# Designing a minibinder against a streptococcal JAB domain protein

The target is a JAB domain-containing protein from Streptococcus. Its site combines a largely hydrophobic stretch of β-strands with the N-terminus and neighboring loops and helices.

Target sequence: MIYVNLNNKYQIVIPSDILNSLLEFRQLGFEPEAGGIFVGKRLLNNSILIVNFSEPQDNDLRSRFKFSKTSPNHQKFADDYFGKSSGFISLIGEWHTHPEDIPTASIVDIQSWEKIISDNDDRLFFLIIGLQAGRFYYRESNEWQSTLIYFKDVLNTYGFKK

The binder is a 91-residue miniprotein that meets this site with four strands and their loops.

Starting sequence: SGNYRVLYKSTVPIPEKVFNQLVDLAKQYHEDKITEDEFKAKSKAVGDANPEVVQNVEIPFVIKGPDYVSLGIKGVDKNGKEVRIVIVLLD

The two are predicted to dock like this:
């Protein structure tokens, strides 16, 4: 189990098998960007459990430097979890990959996320997966907050895959 | 290890005794001492035995991962208002 503290405000709780599965999508070669959504549980004291994620779909728009979630299957994935859980599991946010070691959001990423936030009442979280680190983002008081995690530090002896 | 961390959320106060019973069942399920069906049935029985907390108890789903177990409890209070309880046992 991986615990990510976001500015002493939120705690993202990630099962180690979930993060290890996400790391399989890293752009270690010339692969196109991968991405999808997170679903999970919102808990007391701003704790969020990640339950699962959606994978890239055949009709998503993908390139070396862009991922666009155009498939209807991402929404269906969220709706299925919400329905089968009687509303206990809901949308938490989005993930996508960058080909750099230490990822930083582009202007395009920020603009895309602002549009998604305007369509949702709940706080959403956005993960960029680089080669060596991930960066979590959320927006609060019209400002973007971010937290960097090094995969080596959080997955050390507890199941980090190479 | 045996050093579990617990996260939860509830729309109603949960008596410490009821909370500890549900956490103990989650530990048993995590440790493969009971099946998923037994975990659901025993968790429902804890809810049914405590109508001051929740009535018309349903266990819509449970989750078991390598590192955690999660339980959702749905029902109503004495006024018919929705009750939702979620417990997450983290290893």
């Amino acid at each position: 189990m991986i615990y990510v503290n976001l500015n002493n405000k939120y705690q993202i709780v990630i099962p180690s098998d979930i993060l290890n599965s996400l790391l399989e999508f890293r752009q270690l070669g010339f692969e196109p960007e991968a991405g999808g959504i997170f679903v999970g549980k919102r808990l007391l004291n701003n704790s969020i459990l990640i339950v699962n994620f959606s994978e890239p779909q055949d009709n998503d728009l993908r390139s070396r430097f862009k991922f666009s979630k155009t498939s209807p299957n991402h929404q269906k994935f969220a709706d299925d979890y919400f329905g089968k859980s009687s509303g206990f599991i809901s949308l938490i946010g989005e993930w996508h990959t960058h080909p750099e070691d230490i990822p930083t959001a582009s202007i395009v990423d920020i603009q895309s996320w602002e549009k998604i936030i305007s369509d949702n009442d709940d706080r959403l979280f956005f993960l960029i997966i680089g080669l060596q680190a991930g960066r979590f983002y959320y927006r609060e008081s019209n400002e973007w907050q971010s937290t960097l995690i090094y995969f080596k530090d959080v997955l050390n002896t507890y199941g980090f895959k190479k | 290890s045996g050093n579990y961390r617990v996260l939860y959320k509830s729309t109603v106060p949960i008596p410490e005794k009821v909370f500890n019973q549900l956490v103990d069942l989650a530990k048993q399920y995590h440790e493969d001492k009971i099946t998923e069906d037994e975990f659901k049935a025993k968790s429902k029985a804890v809810g049914d035995a405590n109508p001051e907390v929740v009535q018309n108890v349903e266990i819509p789903f449970v989750i078991k991962g390598p590192d955690y177990v999660s339980l959702g409890i749905k029902g109503v209070d004495k006024n018919g208002k929705e009750v939702r309880i979620v417990i997450v046992l983290l290893d």

At the center, binder Leu7, Val86 and Val88 rest against target Leu43. On one flank, the binder loop containing Asp67 meets target Met1 and Ser16. On the other, binder Pro60, Phe61 and Arg84 gather around target Phe88.

Each step tests a mutation on the incumbent, the best design so far. All structures, and all gains, losses and ties, are computed rather than measured.

## The flanks at target Met1 and Phe88

Step 1 models Asp67Lys, which appears to impair binding severely. In the binder's loop, aspartate hydrogen-bonds to the backbone of target Met1 and to the backbone and side chain of target Ser16. Lysine still lies against Met1 but makes none of these bonds. A short, negative hydrogen-bond acceptor has become a long, positive donor, which probably explains the loss. The starting design remains the incumbent.

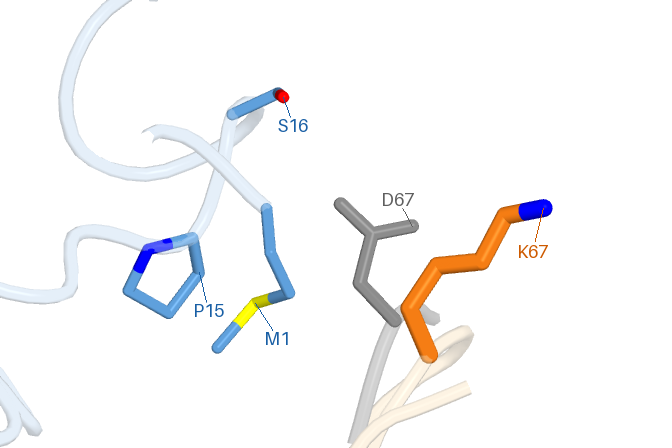
Asp67Lys, with the old side chain in gray, the new one in orange, and target Met1, Pro15 and Ser16 in blue. Only one of the repeated predictions is pictured each time, with dashes for its possible hydrogen bonds; the description keeps to bonds found in a majority of the models.

In step 2, Phe61Met yields a binder predicted to grip the target far more firmly than the incumbent does. From the binder's second strand, phenylalanine contacts target Lys41, Ser85, Phe88 and Ile89. Methionine keeps Ser85 and Ile89, leaves Lys41 and Phe88, and reaches target Lys84. Nearby, binder Pro60 now meets target Ser85, and binder Lys74 meets target Phe88. A flexible chain may fit here more easily than a rigid ring, letting its neighbors settle against the target. Met61 is carried forward.

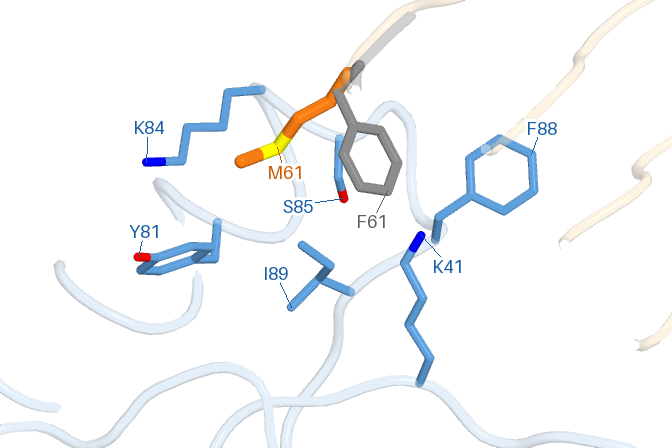
Phe61Met among target Lys41, Lys84, Ser85, Phe88 and Ile89.

Step 3 is Asp67Arg, which is predicted to bind far worse than the new incumbent. Like lysine, arginine retains contact with target Met1 while giving up the hydrogen bonds to Met1 and Ser16. Its guanidinium group is an excellent donor, but it cannot stand in for a carboxylate as an acceptor. Asp67 stays.

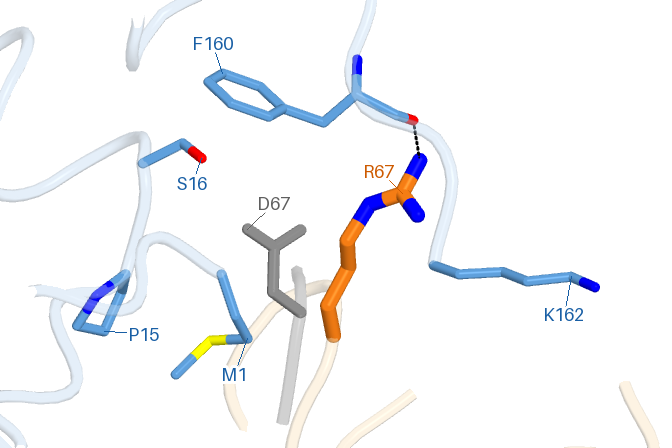
Asp67Arg with target Met1, Pro15, Ser16, Phe160 and Lys162.

## The strand contacts and the target's Ser86 loop

Given Tyr8Val in step 4, binding is expected to diminish. This residue in the binder's first strand makes a backbone-to-backbone hydrogen bond with target Leu44, and the tyrosine also leans against that leucine. Valine preserves the bond but loses the packing. Although valine generally suits β-strands, it seems too short to cover Leu44, and the incumbent keeps Tyr8.

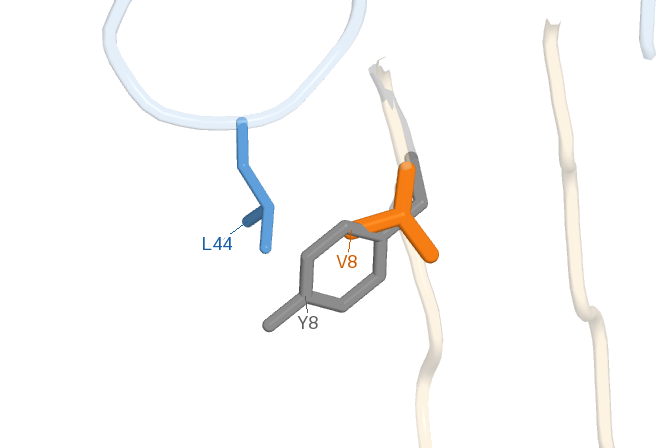
Tyr8Val beside target Leu44.

With Arg84Ile applied in step 5, predicted binding is greatly reduced. Arginine, on the binder's fourth strand, lies against target Phe88 and hydrogen-bonds to the backbone of target Ser86. Isoleucine can offer only the nonpolar contact. The surroundings shift too: binder Lys74 picks up a bond to the Ser86 backbone and binder Met61 reaches Phe88, but binder Pro60 parts from target Ser85, Ser86 and Phe88. The gains apparently fail to cover the losses, and the mutation is dropped.

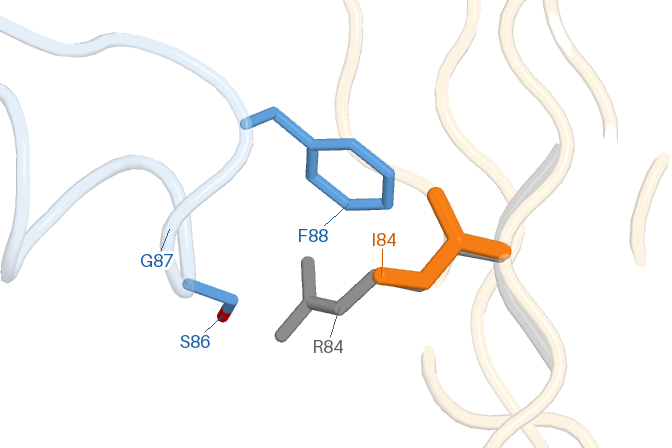
Arg84Ile beside target Ser86, Gly87 and Phe88.

The mutation modeled in step 6 is Ile63His, and it appears to weaken binding. Isoleucine on the binder's second strand sits against target Val51, whereas histidine only grazes target Lys41, Val51 and Ile89. Binder Met61 trades target Lys84 for Lys41 and Phe88, binder Pro60 loses target Ser85, and binder Asp67 loses its bond to the target's Ser16 backbone. A flat, polar ring is plausibly a poorer partner for valine than a branched hydrocarbon. Ile63 is retained.

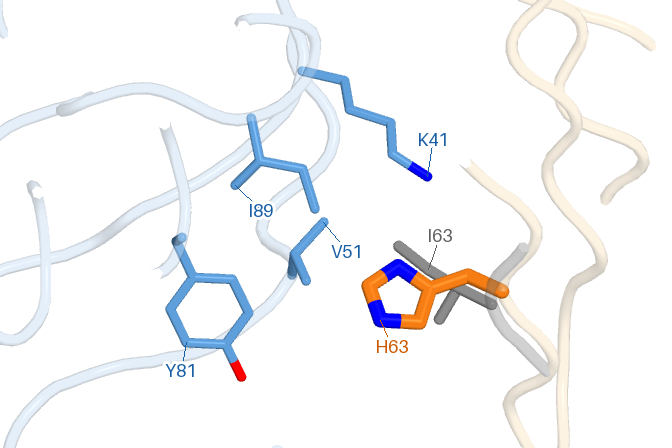
Ile63His with target Lys41, Val51, Tyr81 and Ile89.

In step 7, Arg84Ser gives a binder expected to hold the target less firmly than the incumbent. Serine still touches target Phe88, but the hydrogen bond to the target's Ser86 backbone is gone. Polarity alone therefore seems insufficient, and the donor probably needs arginine's reach. The penalty is smaller than with isoleucine, perhaps because binder Pro60 keeps its contacts. Arg84 stays.

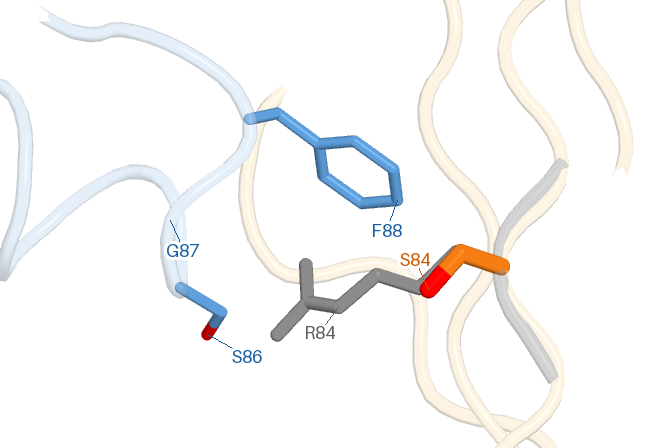
Arg84Ser next to target Ser86, Gly87 and Phe88.

Versus the incumbent, Met61Gln in step 8 is predicted to bind about equally well. Glutamine keeps contact with target Ser85 and exchanges target Lys84 and Ile89 for Phe88, so this position does not seem to require a hydrophobic side chain. Binder Pro60 also loses target Ser85, Ser86 and Phe88 without an evident net cost, which cautions against blaming step 5 on that loss alone. The incumbent keeps Met61.

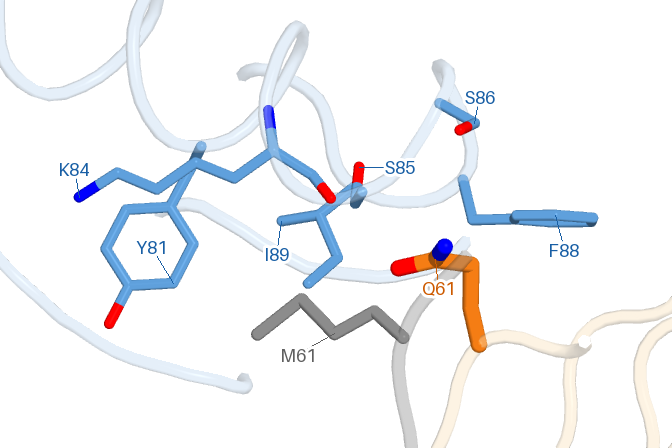
Met61Gln among target Lys84, Ser85, Ser86, Phe88 and Ile89.

## The target's N-terminal patch and the surface from Lys41 to Phe88

For Leu90Phe in step 9, the expectation is weaker binding. Leucine on the binder's fourth strand nestles among target Met1, Tyr3 and Val13. Phenylalanine keeps Met1 and Tyr3 but misses Val13, while binder Arg5 gains a hydrogen bond to target Tyr3. Since leucine and phenylalanine are both hydrophobic, shape is the likely issue: a larger side chain need not fill a patch better. Leu90 is retained.

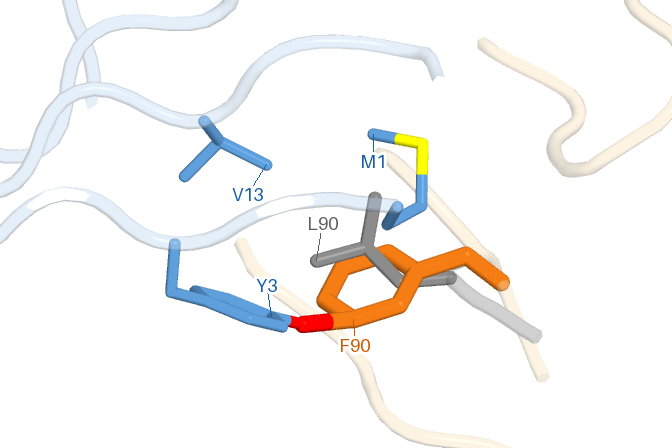
Leu90Phe with target Met1, Tyr3 and Val13.

With Asp67Met in step 10, computed binding falls sharply. Methionine touches target Met1 but forms no hydrogen bond to it or to target Ser16, and binder Lys74 loses contact with target Phe88. Because methionine is neutral, added positive charge cannot explain every result at this position. Lysine, arginine and methionine all remove the compact carboxylate and its bonds, which is the likelier common cause. Asp67 stays.

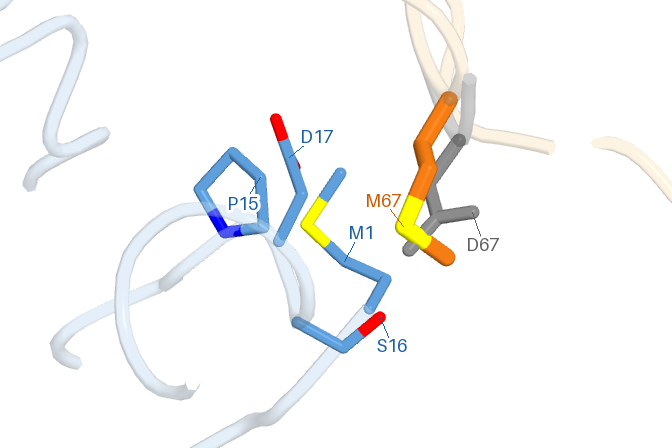
Asp67Met near target Met1, Pro15, Ser16 and Asp17.

Step 11 models Met61Asp, and it appears to enhance binding. Aspartate gives up target Lys84 and Ile89, contacts target Ser85 and Phe88, and forms a salt bridge with target Lys41. Glutamine also reaches Ser85 and Phe88, yet lacks the bridge and brings no gain, so charge pairing is a reasonable explanation. Elsewhere, binder Leu7 gains target Ser47, binder Pro60 loses target Ser85, and binder Asp67 loses its bond to the target's Ser16 backbone. The Asp61 design becomes the incumbent.

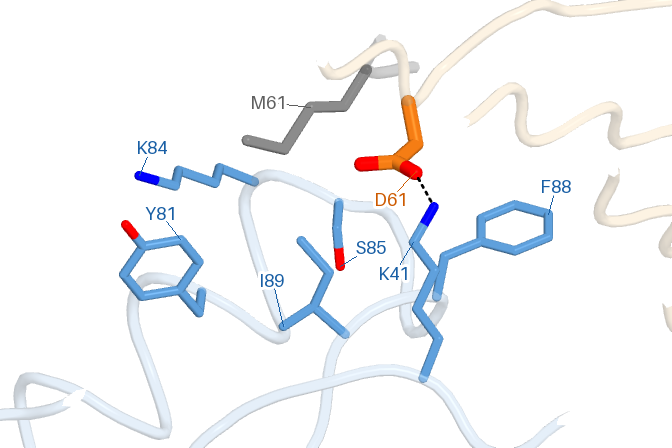
Met61Asp among target Lys41, Lys84, Ser85, Phe88 and Ile89.

In step 12, Arg84Leu produces a binder with a looser predicted grip than this incumbent. Leucine maintains contact with target Phe88, but its side chain cannot donate a hydrogen bond to the backbone of target Ser86. Isoleucine and serine show the same pattern, suggesting that contact with the ring is only part of arginine's contribution. Arg84 is kept.

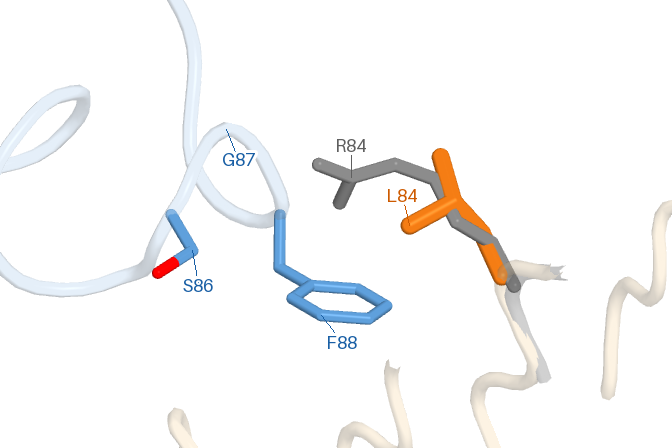
Arg84Leu alongside target Ser86, Gly87 and Phe88.

## The binder's C-terminus and third strand

Compared with the incumbent, Asp91Ser in step 13 is computed to bind about as well. The binder's C-terminal residue only brushes target Met1, whether it is aspartate or serine, so its charge probably matters little. Binder Asp67 regains its bond to the target's Ser16 backbone without a clear benefit. The mutation is not adopted.

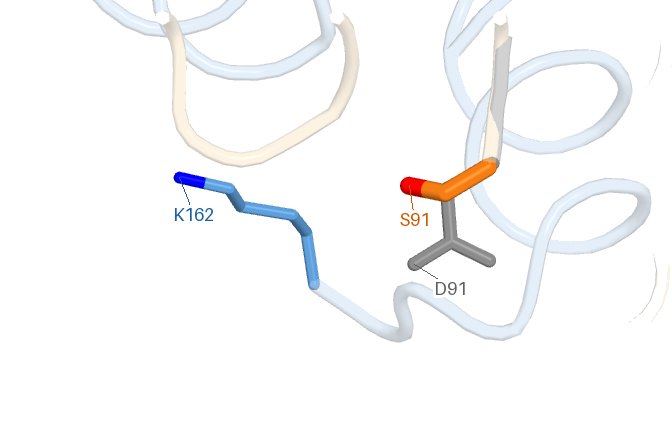
Asp91Ser shown with target Lys162.

Given Tyr68Ser in step 14, binding is expected to be much diminished. Tyrosine on the binder's third strand spans target Met1, Pro15 and Leu49, while serine scarcely reaches Met1. The adjacent binder residue Asp67 also loses its packing and backbone hydrogen bond with Met1. The ring thus seems both to cover a hydrophobic patch and to support the neighboring loop, neither of which a small hydroxyl side chain achieves. Tyr68 stays.

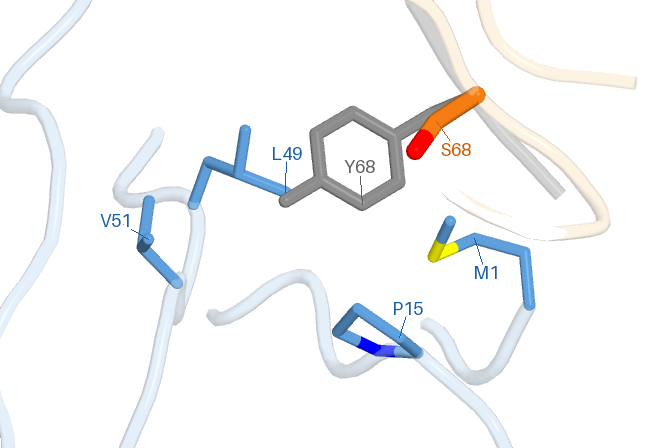
Tyr68Ser with target Met1, Pro15, Leu49 and Val51.

With Asp91Gln applied in step 15, predicted binding is roughly maintained. Aspartate makes only glancing contact with target Met1, and the longer glutamine merely skims Met1 and target Tyr3. This again fits a position at the margin of the interface, and the incumbent keeps Asp91.

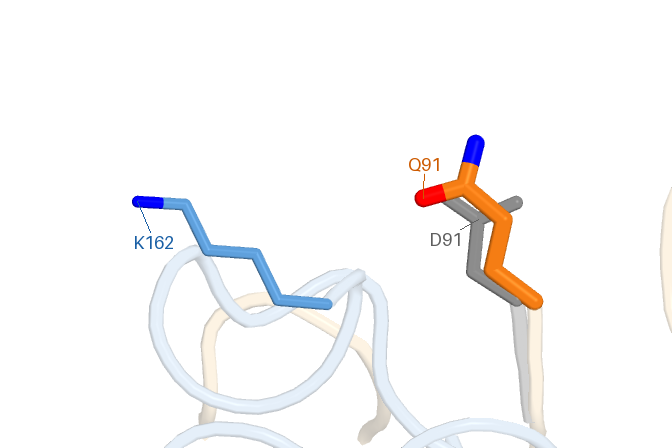
Asp91Gln shown with target Lys162.

## The loop before the binder's second strand

Step 16 models Pro60Gln, which appears to impair binding greatly. Proline rests against target Ser86 and Phe88, and glutamine keeps those contacts while adding a hydrogen bond to Ser86. The contacts do not explain the result. Proline restricts the backbone and may hold this loop in a useful shape, though that is conjecture. Pro60 is retained.

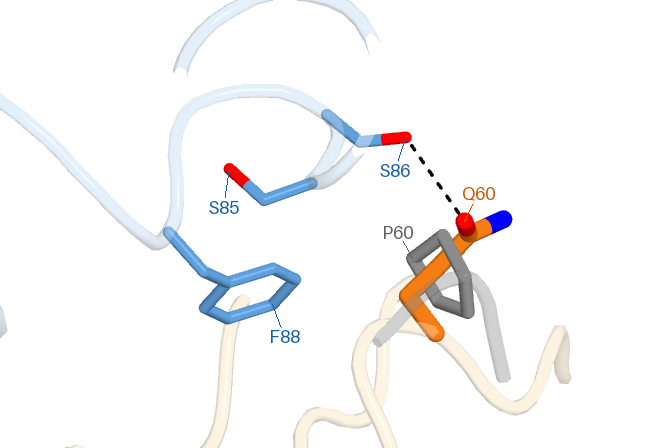
Pro60Gln beside target Ser85, Ser86 and Phe88.

## The whole interface

The best design overall is the incumbent from step 11, which is predicted to bind far better than the starting design and has a confidently modeled interface. Its only net mutation is Phe61Asp, reached by way of methionine.

Final sequence: SGNYRVLYKSTVPIPEKVFNQLVDLAKQYHEDKITEDEFKAKSKAVGDANPEVVQNVEIPDVIKGPDYVSLGIKGVDKNGKEVRIVIVLLD

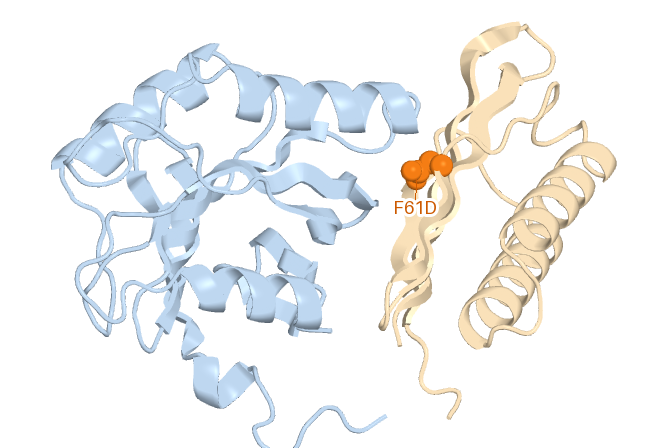
The final complex, with the target in pale blue, the binder in pale orange and the Phe61Asp side chain as orange spheres.

The predictions favor a binder whose hydrophobic side chains match the shape of this surface. That means tyrosine at 68 over target Met1, Pro15 and Leu49, tyrosine at 8 against target Leu44, and branched aliphatic residues at 63 and 90 against target Val51 and Val13, respectively. Binder Leu7, Val86 and Val88 cover target Leu43, but their preferences are untested.

On the flanks, the predictions favor specific polar partners: aspartate at 67 for the backbone of target Met1, arginine at 84 for the backbone of target Ser86, and aspartate at 61 for target Lys41. At 61, methionine and glutamine are intermediate, and phenylalanine is the least favored residue tried. Proline is preferred to glutamine at 60, while position 91 tolerates serine or glutamine.

The largest predicted penalties, and so the first changes to avoid, come from putting long basic or nonpolar residues at 67, serine at 68, isoleucine at 84 or glutamine at 60. Valine at 8, histidine at 63, serine or leucine at 84, and phenylalanine at 90 are also expected to weaken binding.